A tyrosine sits among leucines, a valine and a proline in the helical part of this site, offering both an aromatic face and a hydroxyl group. A strand with alternating polar and hydrophobic side chains forms another part. The target is a SecDF P1 head subdomain-containing protein from Burkholderia ubonensis, possibly just one domain of it, and the binder is a 79-residue minibinder.

Target sequence: MSLRWAALFCACGLSTTVFAEPALFQLNSSCDFSDISLRIYKDGPYNSVTQEIPVSLYVTLTPDAQARMTEVTSRNLKKEIALVIDGKQIRVITVQEVIHNSNLQIPLNHRDVYDLLPKLLVKKEVGACSSR

Starting binder: MDEAIEELLDYIFSYAESAEDNEDDVYFQISYNDDGYLIIQYAGDDDDDDVEYIYLKVNDDGSIDIYYSDEYSDDFEEL

A model of the two together, with the target as the first chain:
């Protein structure tokens, strides 16, 4: 209701208007993915700063999740969206074009792997994911 | 259950770092199907005979059993 409560008062401290927080794109791993694969491999894009071995999460979106991805990216062309998986913000990406592909490769840092893998391994009831 | 997963991940990342020192190509794949089982494979490189299969079974109470095999087994797929 009151998005203006503390955000309005942010003007006193930060002067950074939250000029439109990136739209959130939320995925629930127990109902939005029909296939999940985590790959840890030497030939992937590695983070030269951390020198972590590359990790990528490969997912296939369900048709409903893919439709939501297409809608969110079509509404936010050239804007940022925040990708959230199981309540954890994984990254903020700039939408270069509408994403119609249901197969996604999502680079993860090692901390994201530790946080997500336990949730990825637990199959949840679909009803909790669907807003119906 | 998180503790077992963390130990598995610690093992995997430590193994990958050790293989890098030996100039071996290493990858590790964790896959999940609709039945909730994961099949984990890793090898020194894509064509190497050193493929190991790590099977994860998620129990009804949320605990995870970890099994190691040097051969793929479909015993877990029918459970």
């Amino acid at each position: 209701m009151s998005l203006r409560w503390a955000a309005l008062f942010c003007a006193c401290g930060l002067s950074t208007t939250v000029f439109a927080e990136p739209a959130l794109f939320q995925l629930n791993s127990s109902c939005d993915f029909s296939d999940i694969s985590l790959r840890i491999y030497k030939d992937g894009p590695y983070n030269s700063v951390t020198q972590e071995i590359p990790v990528s999460l490969y997912v296939t979106l369900t048709p409903d999740a893919q439709a939501r991805m297409t809608e969110v990216t079509s509404r936010n062309l050239k804007k940022e969206i925040a990708l959230v998986i199981d309540g954890k913000q994984i990254r903020v990406i700039t939408v270069q074009e509408v994403i119609h592909n249901s197969n996604l490769q999502i680079p993860l840092n090692h901390r994201d792997v530790y946080d997500l893998l336990p949730k990825l391994l637990v199959k949840k009831e679909v009803g909790a994911c669907s807003s119906r | 259950m998180d503790e077992a997963i963390e130990e598995l991940l610690d093992y995997i990342f430590s193994y990958a770092e050790s293989a890098e020192d030996n100039e071996d190509d290493v990858y590790f794949q964790i896959s999940y199907n609709d039945d909730g089982y994961l099949i984990i494979q890793y090898a020194g490189d894509d064509d190497d005979d050193d493929v190991e299969y790590i099977y994860l079974k998620v129990n009804d109470d949320g605990s995870i059993d970890i099994y190691y095999s040097d051969e793929y087994s479909d015993d877990f797929e029918e459970l």

Every structure and change in binding here is a computed estimate, plausible perhaps, but never measured. Each mutant is made from the template, the best design so far, and compared with it. Swaps always refer to the binder. The first template is the starting binder, which has no reliable placement on the target.

## Mutant 1: loop and strands

E23I changes a loop, Y27F and I30P the first strand, and V58L the third. None of the old residues has an assignable target partner. Computed binding goes down, and the mutant also lacks a reliable placement. Proline removes a backbone NH and may disturb the strand, but its effect is not separated from the others.

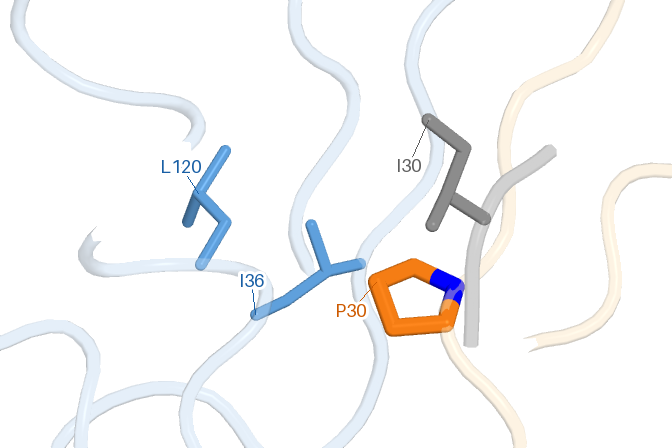
I30P near target I36 and L120, with the old binder laid onto the new pose; close-ups show old side chains in gray, new ones in orange and target residues in blue. These views use one predicted model apiece and draw its polar contacts as dashes; the description keeps to bonds found in a majority of the models.

## Mutant 2: fourth strand

I64W enlarges a hydrophobic residue that has no known target contact. Computed binding holds about level, so the template stays. The tryptophan grazes target L121, apparently too lightly to matter in this setting.

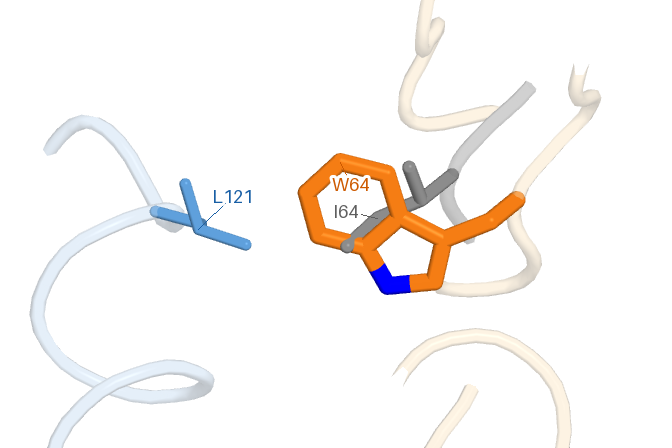
I64W beside target L121.

## Mutant 3: loop acids

D2E lengthens one acidic side chain and E20I makes another hydrophobic, both in loops with no established contacts. Predicted binding is essentially unchanged. The binder's position remains uncertain, and neither swap is kept.

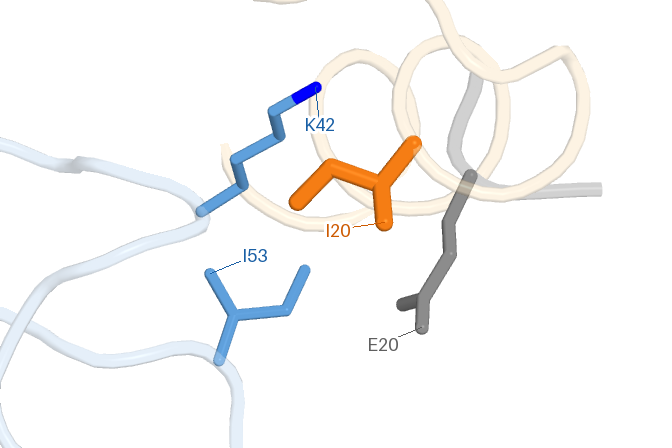
E20I with target K42 and I53.

## Mutant 4: first strand

Y27T trades a ring with no defined partner for a small residue that suits strands. The score puts predicted binding about even with the template, which is retained. Threonine brings no dependable docking either.

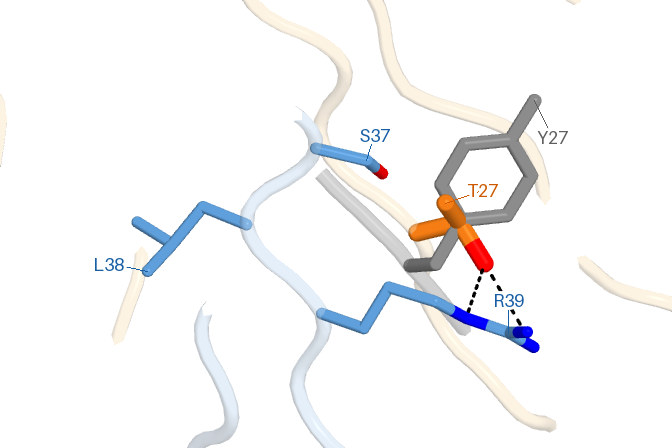
Y27T near target S37, L38 and R39, with the old binder laid onto the new pose.

## Mutant 5: lysines and a methionine

E20K reverses a loop charge, while Y27K, F28M and I30K rewrite the first strand. The old residues have no trustworthy contacts. Predicted binding is inferior by the score. The complex is still unresolved, so contacts cannot explain this, although losing large nonpolar side chains could destabilize the binder's sheet.

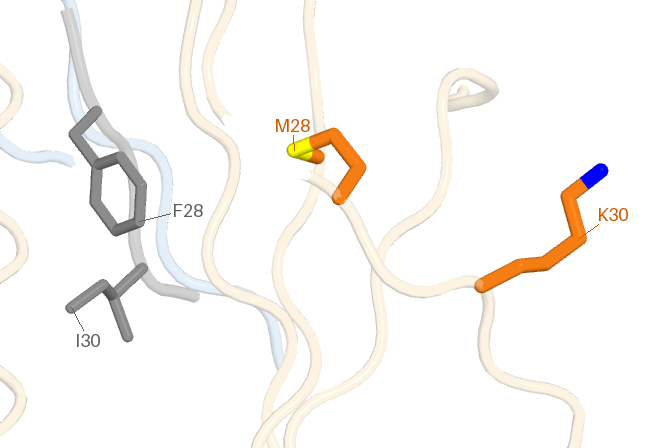
F28M and I30K, with the old binder laid onto the new pose and no target residue near enough to draw.

## Mutant 6: helix and first strand

E17M lies in the helix, and V26Y, F28R and Q29I lie in the first strand, all at positions without known partners. Down goes computed binding, with no credible arrangement emerging. A charge in place of phenylalanine may be costly, though any of the swaps could contribute.

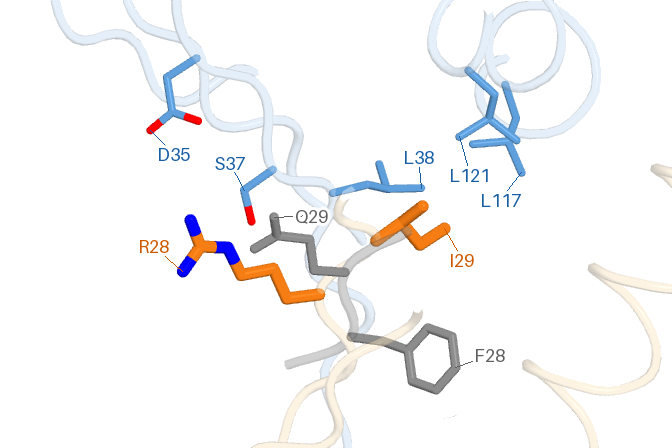
Q29I and F28R near target D35, S37, L38, L117 and L121, with the old binder laid onto the new pose.

## Mutant 7: positions 10 and 28

D10I removes a helix charge, and F28M replaces a strand's ring with a flexible chain. What the old residues touch is unknown. The mutant is inferior by the score for predicted binding, and its placement stays doubtful. Methionine may fill the space less well than phenylalanine, but the aspartate could matter too.

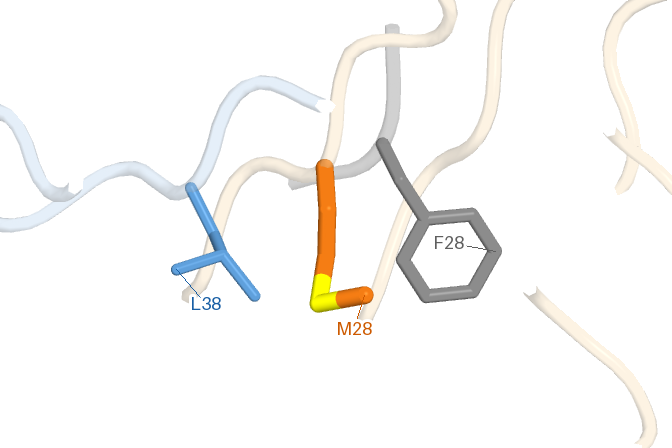
F28M near target L38, with the old binder laid onto the new pose.

## Mutant 8: helix and position 28

I5M, E6I and F13K alter the helix, and F28D alters the first strand, again with no established contacts to compare. Computed binding goes down. No firm pose appears, and charging both phenylalanine positions plausibly removes useful hydrophobic surface. Every mutant that replaces F28 has so far lost ground, though always with other swaps present.

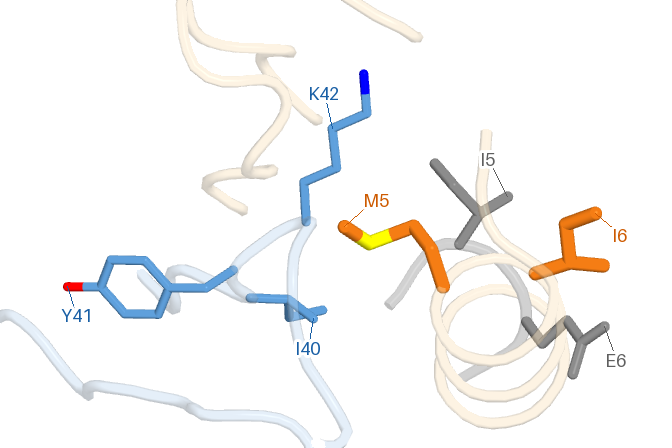
I5M and E6I near target I40, Y41 and K42, with the old binder laid onto the new pose.

## Mutant 9: position 9

L9I moves a side-chain branch closer to the helix backbone, at a leucine with no assignable partner. Computed binding goes up, and this mutant becomes the template.

The binder now has a credible placement, with I9 nestled against target V113, Y114 and L117. The swap stands alone, so it earns the credit. Leucine and isoleucine match in size and are both hydrophobic, which suggests that shape matters here, although the contacts do not show why leucine serves less well.

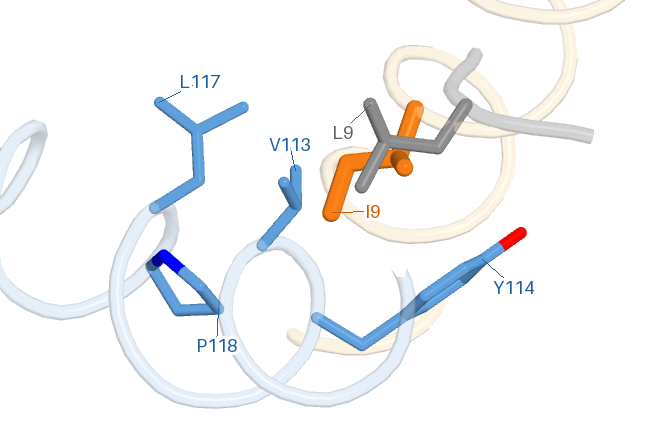
L9I among target V113, Y114, L117 and P118.

## Mutant 10: N-terminus and helix end

M1V shortens a residue that brushes target P118, and S18Y enlarges a helix residue lightly touching target K42. By the score, predicted binding is inferior to the template's. The reliable placement disappears. Such faint contacts hardly explain the loss, and the I9 template carries on.

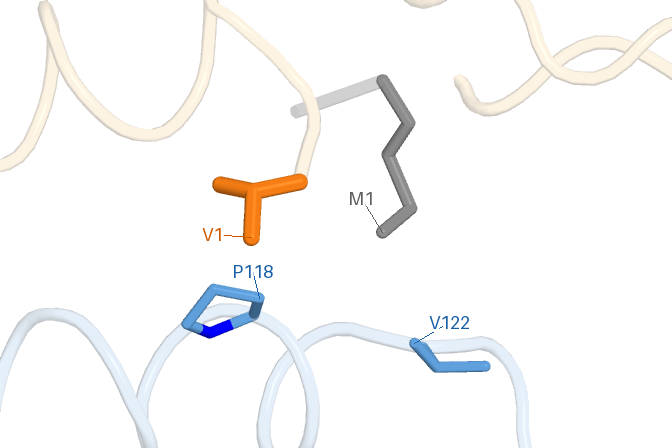
M1V near target P118 and V122, with the mutant laid onto the earlier design's pose.

## Mutant 11: loop and sheet

The swaps are A19L in a loop, D25Y and Q29N in the first strand, and I64W in the fourth. Binder A19 and I64 have no consistent partners, and Q29 rests against target S37. Binder D25 lies along target R39, I40 and Y41, forming a salt bridge with R39 and a hydrogen bond to the K42 backbone. Computed binding goes up sharply, and all four swaps enter the template.

Binder Y25 hydrogen-bonds to target R39 and lies against both R39 and Y41, so its broad ring may more than replace the salt bridge. Binder L19 leans on target K42, whose side chain is nonpolar along much of its length. Binder N29 hydrogen-bonds to target S37, and W64 settles against target L121.

Elsewhere, binder M1 reaches target Y114, I12 reaches target I40, and the E20 backbone bonds to target K42, while binder I5, F13 and Y27 lose contacts. No swap can claim the gain alone. I64W made no difference by itself in the starting binder, so any benefit probably depends on its new context.

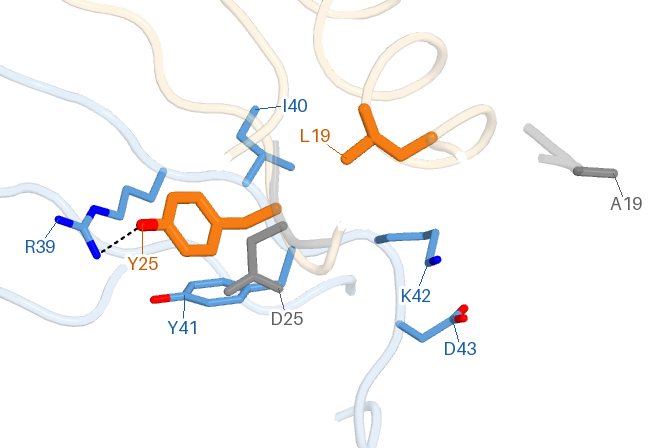
D25Y and A19L beside target R39, I40, Y41, K42 and D43.

## Mutant 12: helix face and strand edge

I9D and F13L change the helix, where I9 meets target Y114 and L117, and F13 meets target I40, V55, H110 and V113. V26W and F28I change the first strand, where both old side chains touch target I40 and their backbones pair with target I40 and L38, respectively. Computed binding goes down steeply, and the template stands.

The mutant has no dependable pose. Aspartate probably resists burial in the hydrophobic patch that isoleucine occupies. The other swaps reshape the cluster around target I40 and may share the blame.

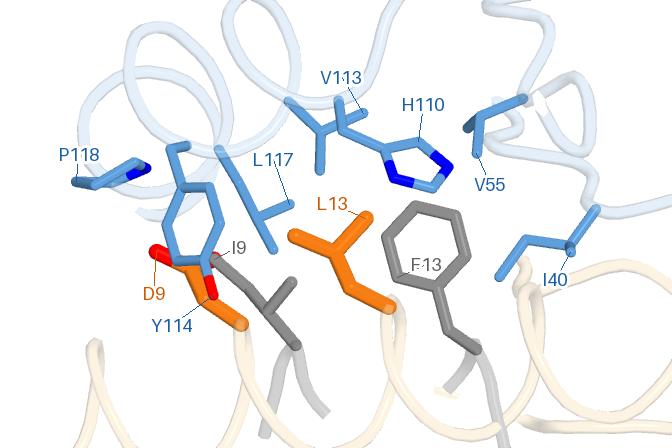
F13L and I9D with target I40, V55, H110, V113, Y114, L117 and P118.

## Mutant 13: positions 12 and 38

I12M lengthens a helix residue that contacts target I40. L38S puts a small polar residue in the second strand, where the binder's leucine rests on target L121. Predicted binding is superior by the score, and both swaps pass into the template.

Binder M12 spans target I40 and L117, linking the strand and helical parts of the site. Binder S38 still touches target L121 and adds a hydrogen bond to its backbone. Binder I30 and Y32 now reach target L120, and Y32 also meets target I36, while binder M1 and E17 lose contacts. Methionine's reach, serine's hydroxyl or the room serine leaves could each explain the gain.

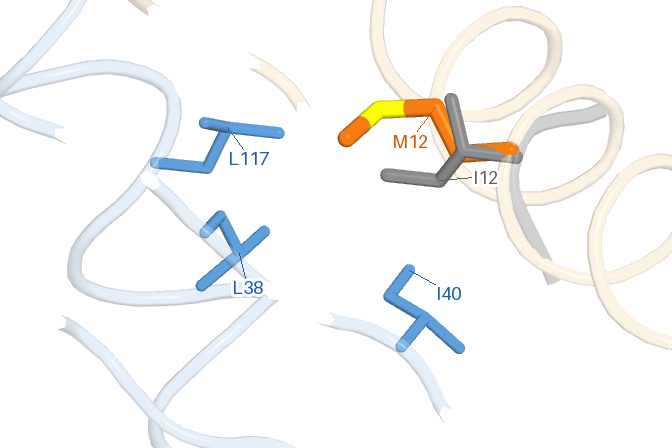
I12M between target L38, I40 and L117.

## Mutant 14: along the helix

M1Y changes the residue against target Y114, I5T the one against P118, L8I the one skimming L121, and A16E the one against I40. The score finds predicted binding far inferior, and nothing is carried forward.

Binder Y1 has no lasting contact, T5 keeps target P118, and I8 rests on target L121. Binder E16 leaves target I40 for K42 and the D43 backbone. Binder D21 gains a salt bridge to target K42, but D10 loses its hydrogen bond to target Y114 and M12 loses target L117. The new polar contacts seem a poor exchange for the helix's original fit.

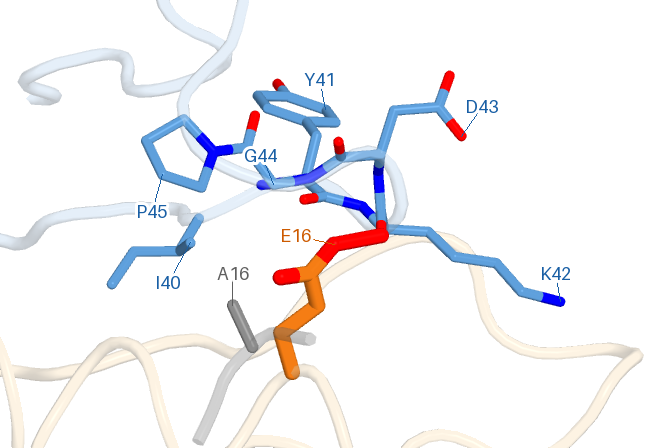
A16E with target I40, Y41, K42, D43, G44 and P45.

## Mutant 15: position 21

D21E extends a loop acid that only grazes target K42. Computed binding stays about where it is, as does the template. Glutamate makes the same slight contact, so the extra length seems to offer nothing.

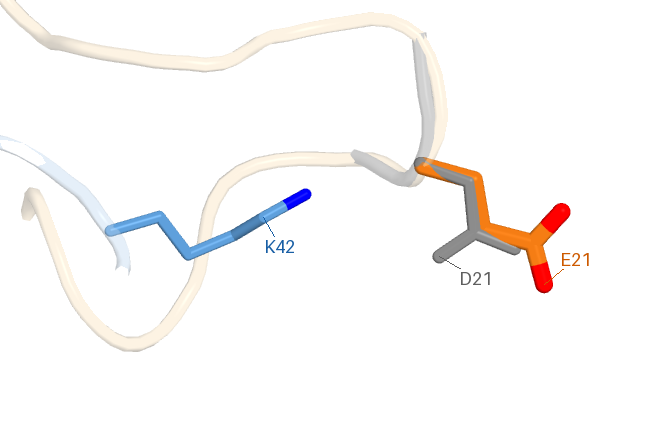
D21E near target K42.

## Mutant 16: helix, loop and second strand

L8R and I40Y replace binder residues that touch target L121, the helix leucine only faintly. L19I and E23K alter the loop, where L19 lies against target K42 and the E23 backbone bonds to it. Computed binding goes down by a wide margin, and the swaps are dropped.

The binder shifts, and its R8 and Y40 find no stable partner. Binder I19 holds on to target K42, but K23 scarcely reaches it. Despite new loop bonds to that lysine, binder Y25 loses its hydrogen bond to target R39, and V26 no longer presses on target I40. Larger, more polar residues beside target L121 may displace the binder, though the loop swaps could also be responsible.

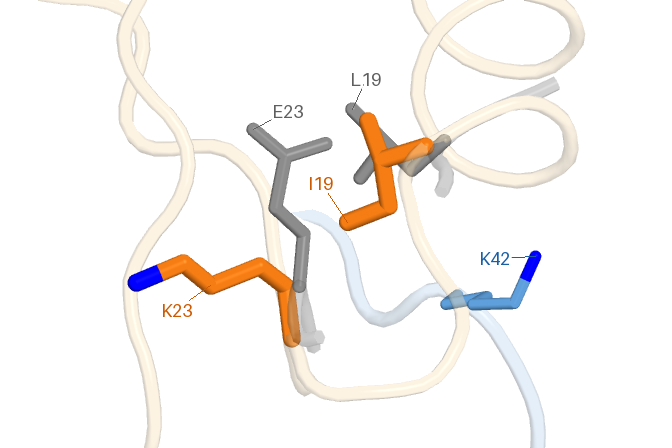
L19I and E23K around target K42.

## Mutant 17: loop and neighboring strands

D21E returns at the fringe of target K42, with Y25Q in the first strand and G36D and S38L in the second. Binder Y25 contacts target R39 and Y41, G36 has no regular partner, and S38 bonds to the target L121 backbone. This combination is greatly inferior by the score for predicted binding, and is set aside.

Binder Q25 keeps both neighbors but lacks the hydrogen bond to target R39, which binder Y27 picks up. Binder D36 and L38 make no sustained contact, and binder M12 and Y32 lose target I40 and I36, respectively. D21E was neutral alone, so the strand swaps are the likelier cause. The result fits a role for the tyrosine and serine without isolating either.

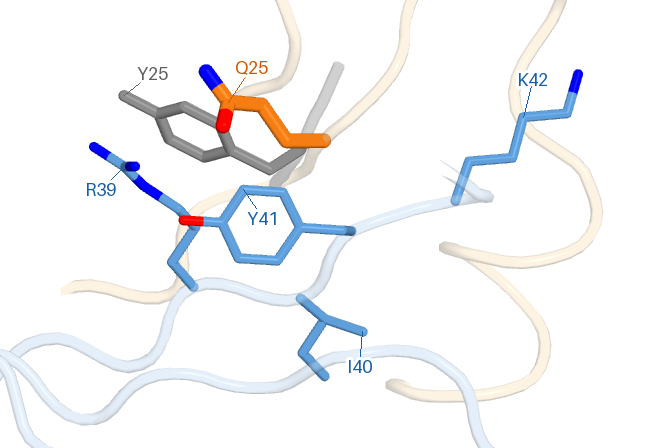
Y25Q beside target R39, I40, Y41 and K42.

## Mutant 18: position 24

D24E lengthens a loop residue whose backbone pairs with that of target K42. The score shows no real change in predicted binding, and the template keeps aspartate. The backbone bond survives, presumably because it needs neither side chain in particular. Binder L19 and D21 gain polar contacts with target K42 as E23 loses one.

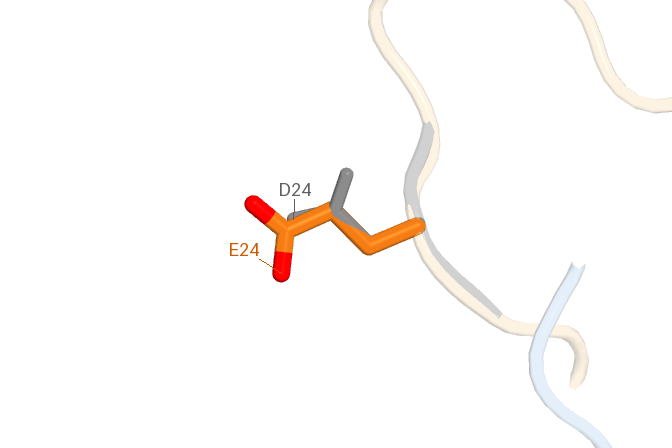
D24E, with no target residue near enough to draw.

## Mutant 19: helix end to first strand

E17K, N22D, D24E and Y27N run from the helix through the loop into the strand. Binder E17 brushes target K42, N22 has no steady partner, D24 pairs with the K42 backbone, and Y27 skims target S37, L38 and R39. Computed binding is roughly level, leaving the template in place.

The first three positions behave as before. Binder N27 hydrogen-bonds to target R39 as Y25 loses that bond, and other polar contacts shift around binder N29 and the loop. These exchanges appear to cancel out.

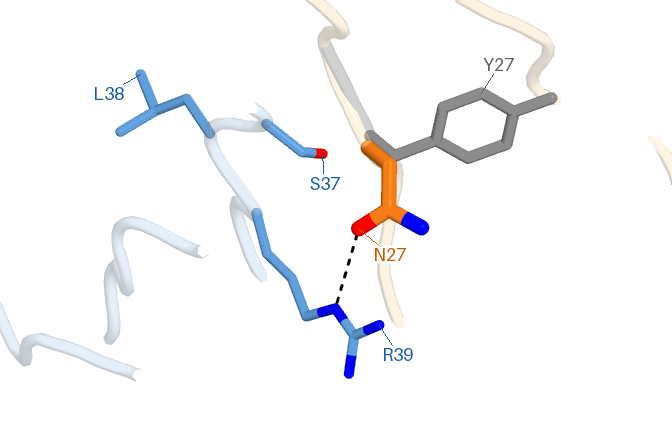
Y27N alongside target S37, L38 and R39.

## What the predictions favor

The best design is mutant 13, carrying L9I, I12M, A19L, D25Y, Q29N, L38S and I64W. Its computed binding is far superior to the starting binder's, and its interface is predicted with confidence.

Final binder: MDEAIEELIDYMFSYAESLEDNEDYVYFNISYNDDGYSIIQYAGDDDDDDVEYIYLKVNDDGSWDIYYSDEYSDDFEEL

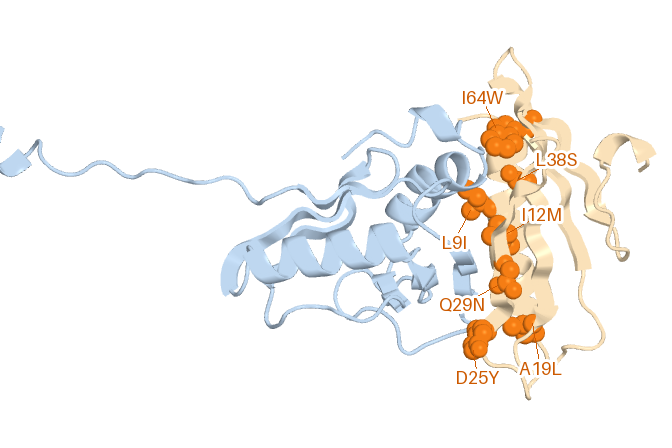
The whole final complex, with the target in pale blue, the binder in pale orange and side chains that differ from the start as orange spheres.

The predictions favor a binder that pairs with the target's strand and covers the adjoining hydrophobic surface with a helix. The backbones of binder D24, V26, F28 and I30 bond to target K42, I40, L38 and I36, respectively. Along this strand, the favored design has hydrophobic side chains at 26, 28 and 30, tyrosine at 25 for target R39 and Y41, and asparagine at 29 for target S37.

On the helix, isoleucine at 9, against target Y114 and L117, is the only gain traced to a single swap. Flexible M12, aromatic F13 and small A16 surround target I40, while binder I5 covers target P118 and D10 bonds to target Y114. Around target L120, L121 and V122, the models favor nonpolar contacts from binder I30, Y32, I40, L56, V58 and W64, with a small hydrogen-bonding serine at 38.

The predictions argue against charges at binder 8, 9, 13, 16 or 28, proline in the pairing strand, and added bulk at 26 or 40, although these warnings all come from combined swaps. Binder 17, 21, 22, 24 and 27 tolerate the polar replacements tried in mutants 15, 18 and 19, but rearranging hydrogen bonds and salt bridges around target K42 brings no predicted gain by itself.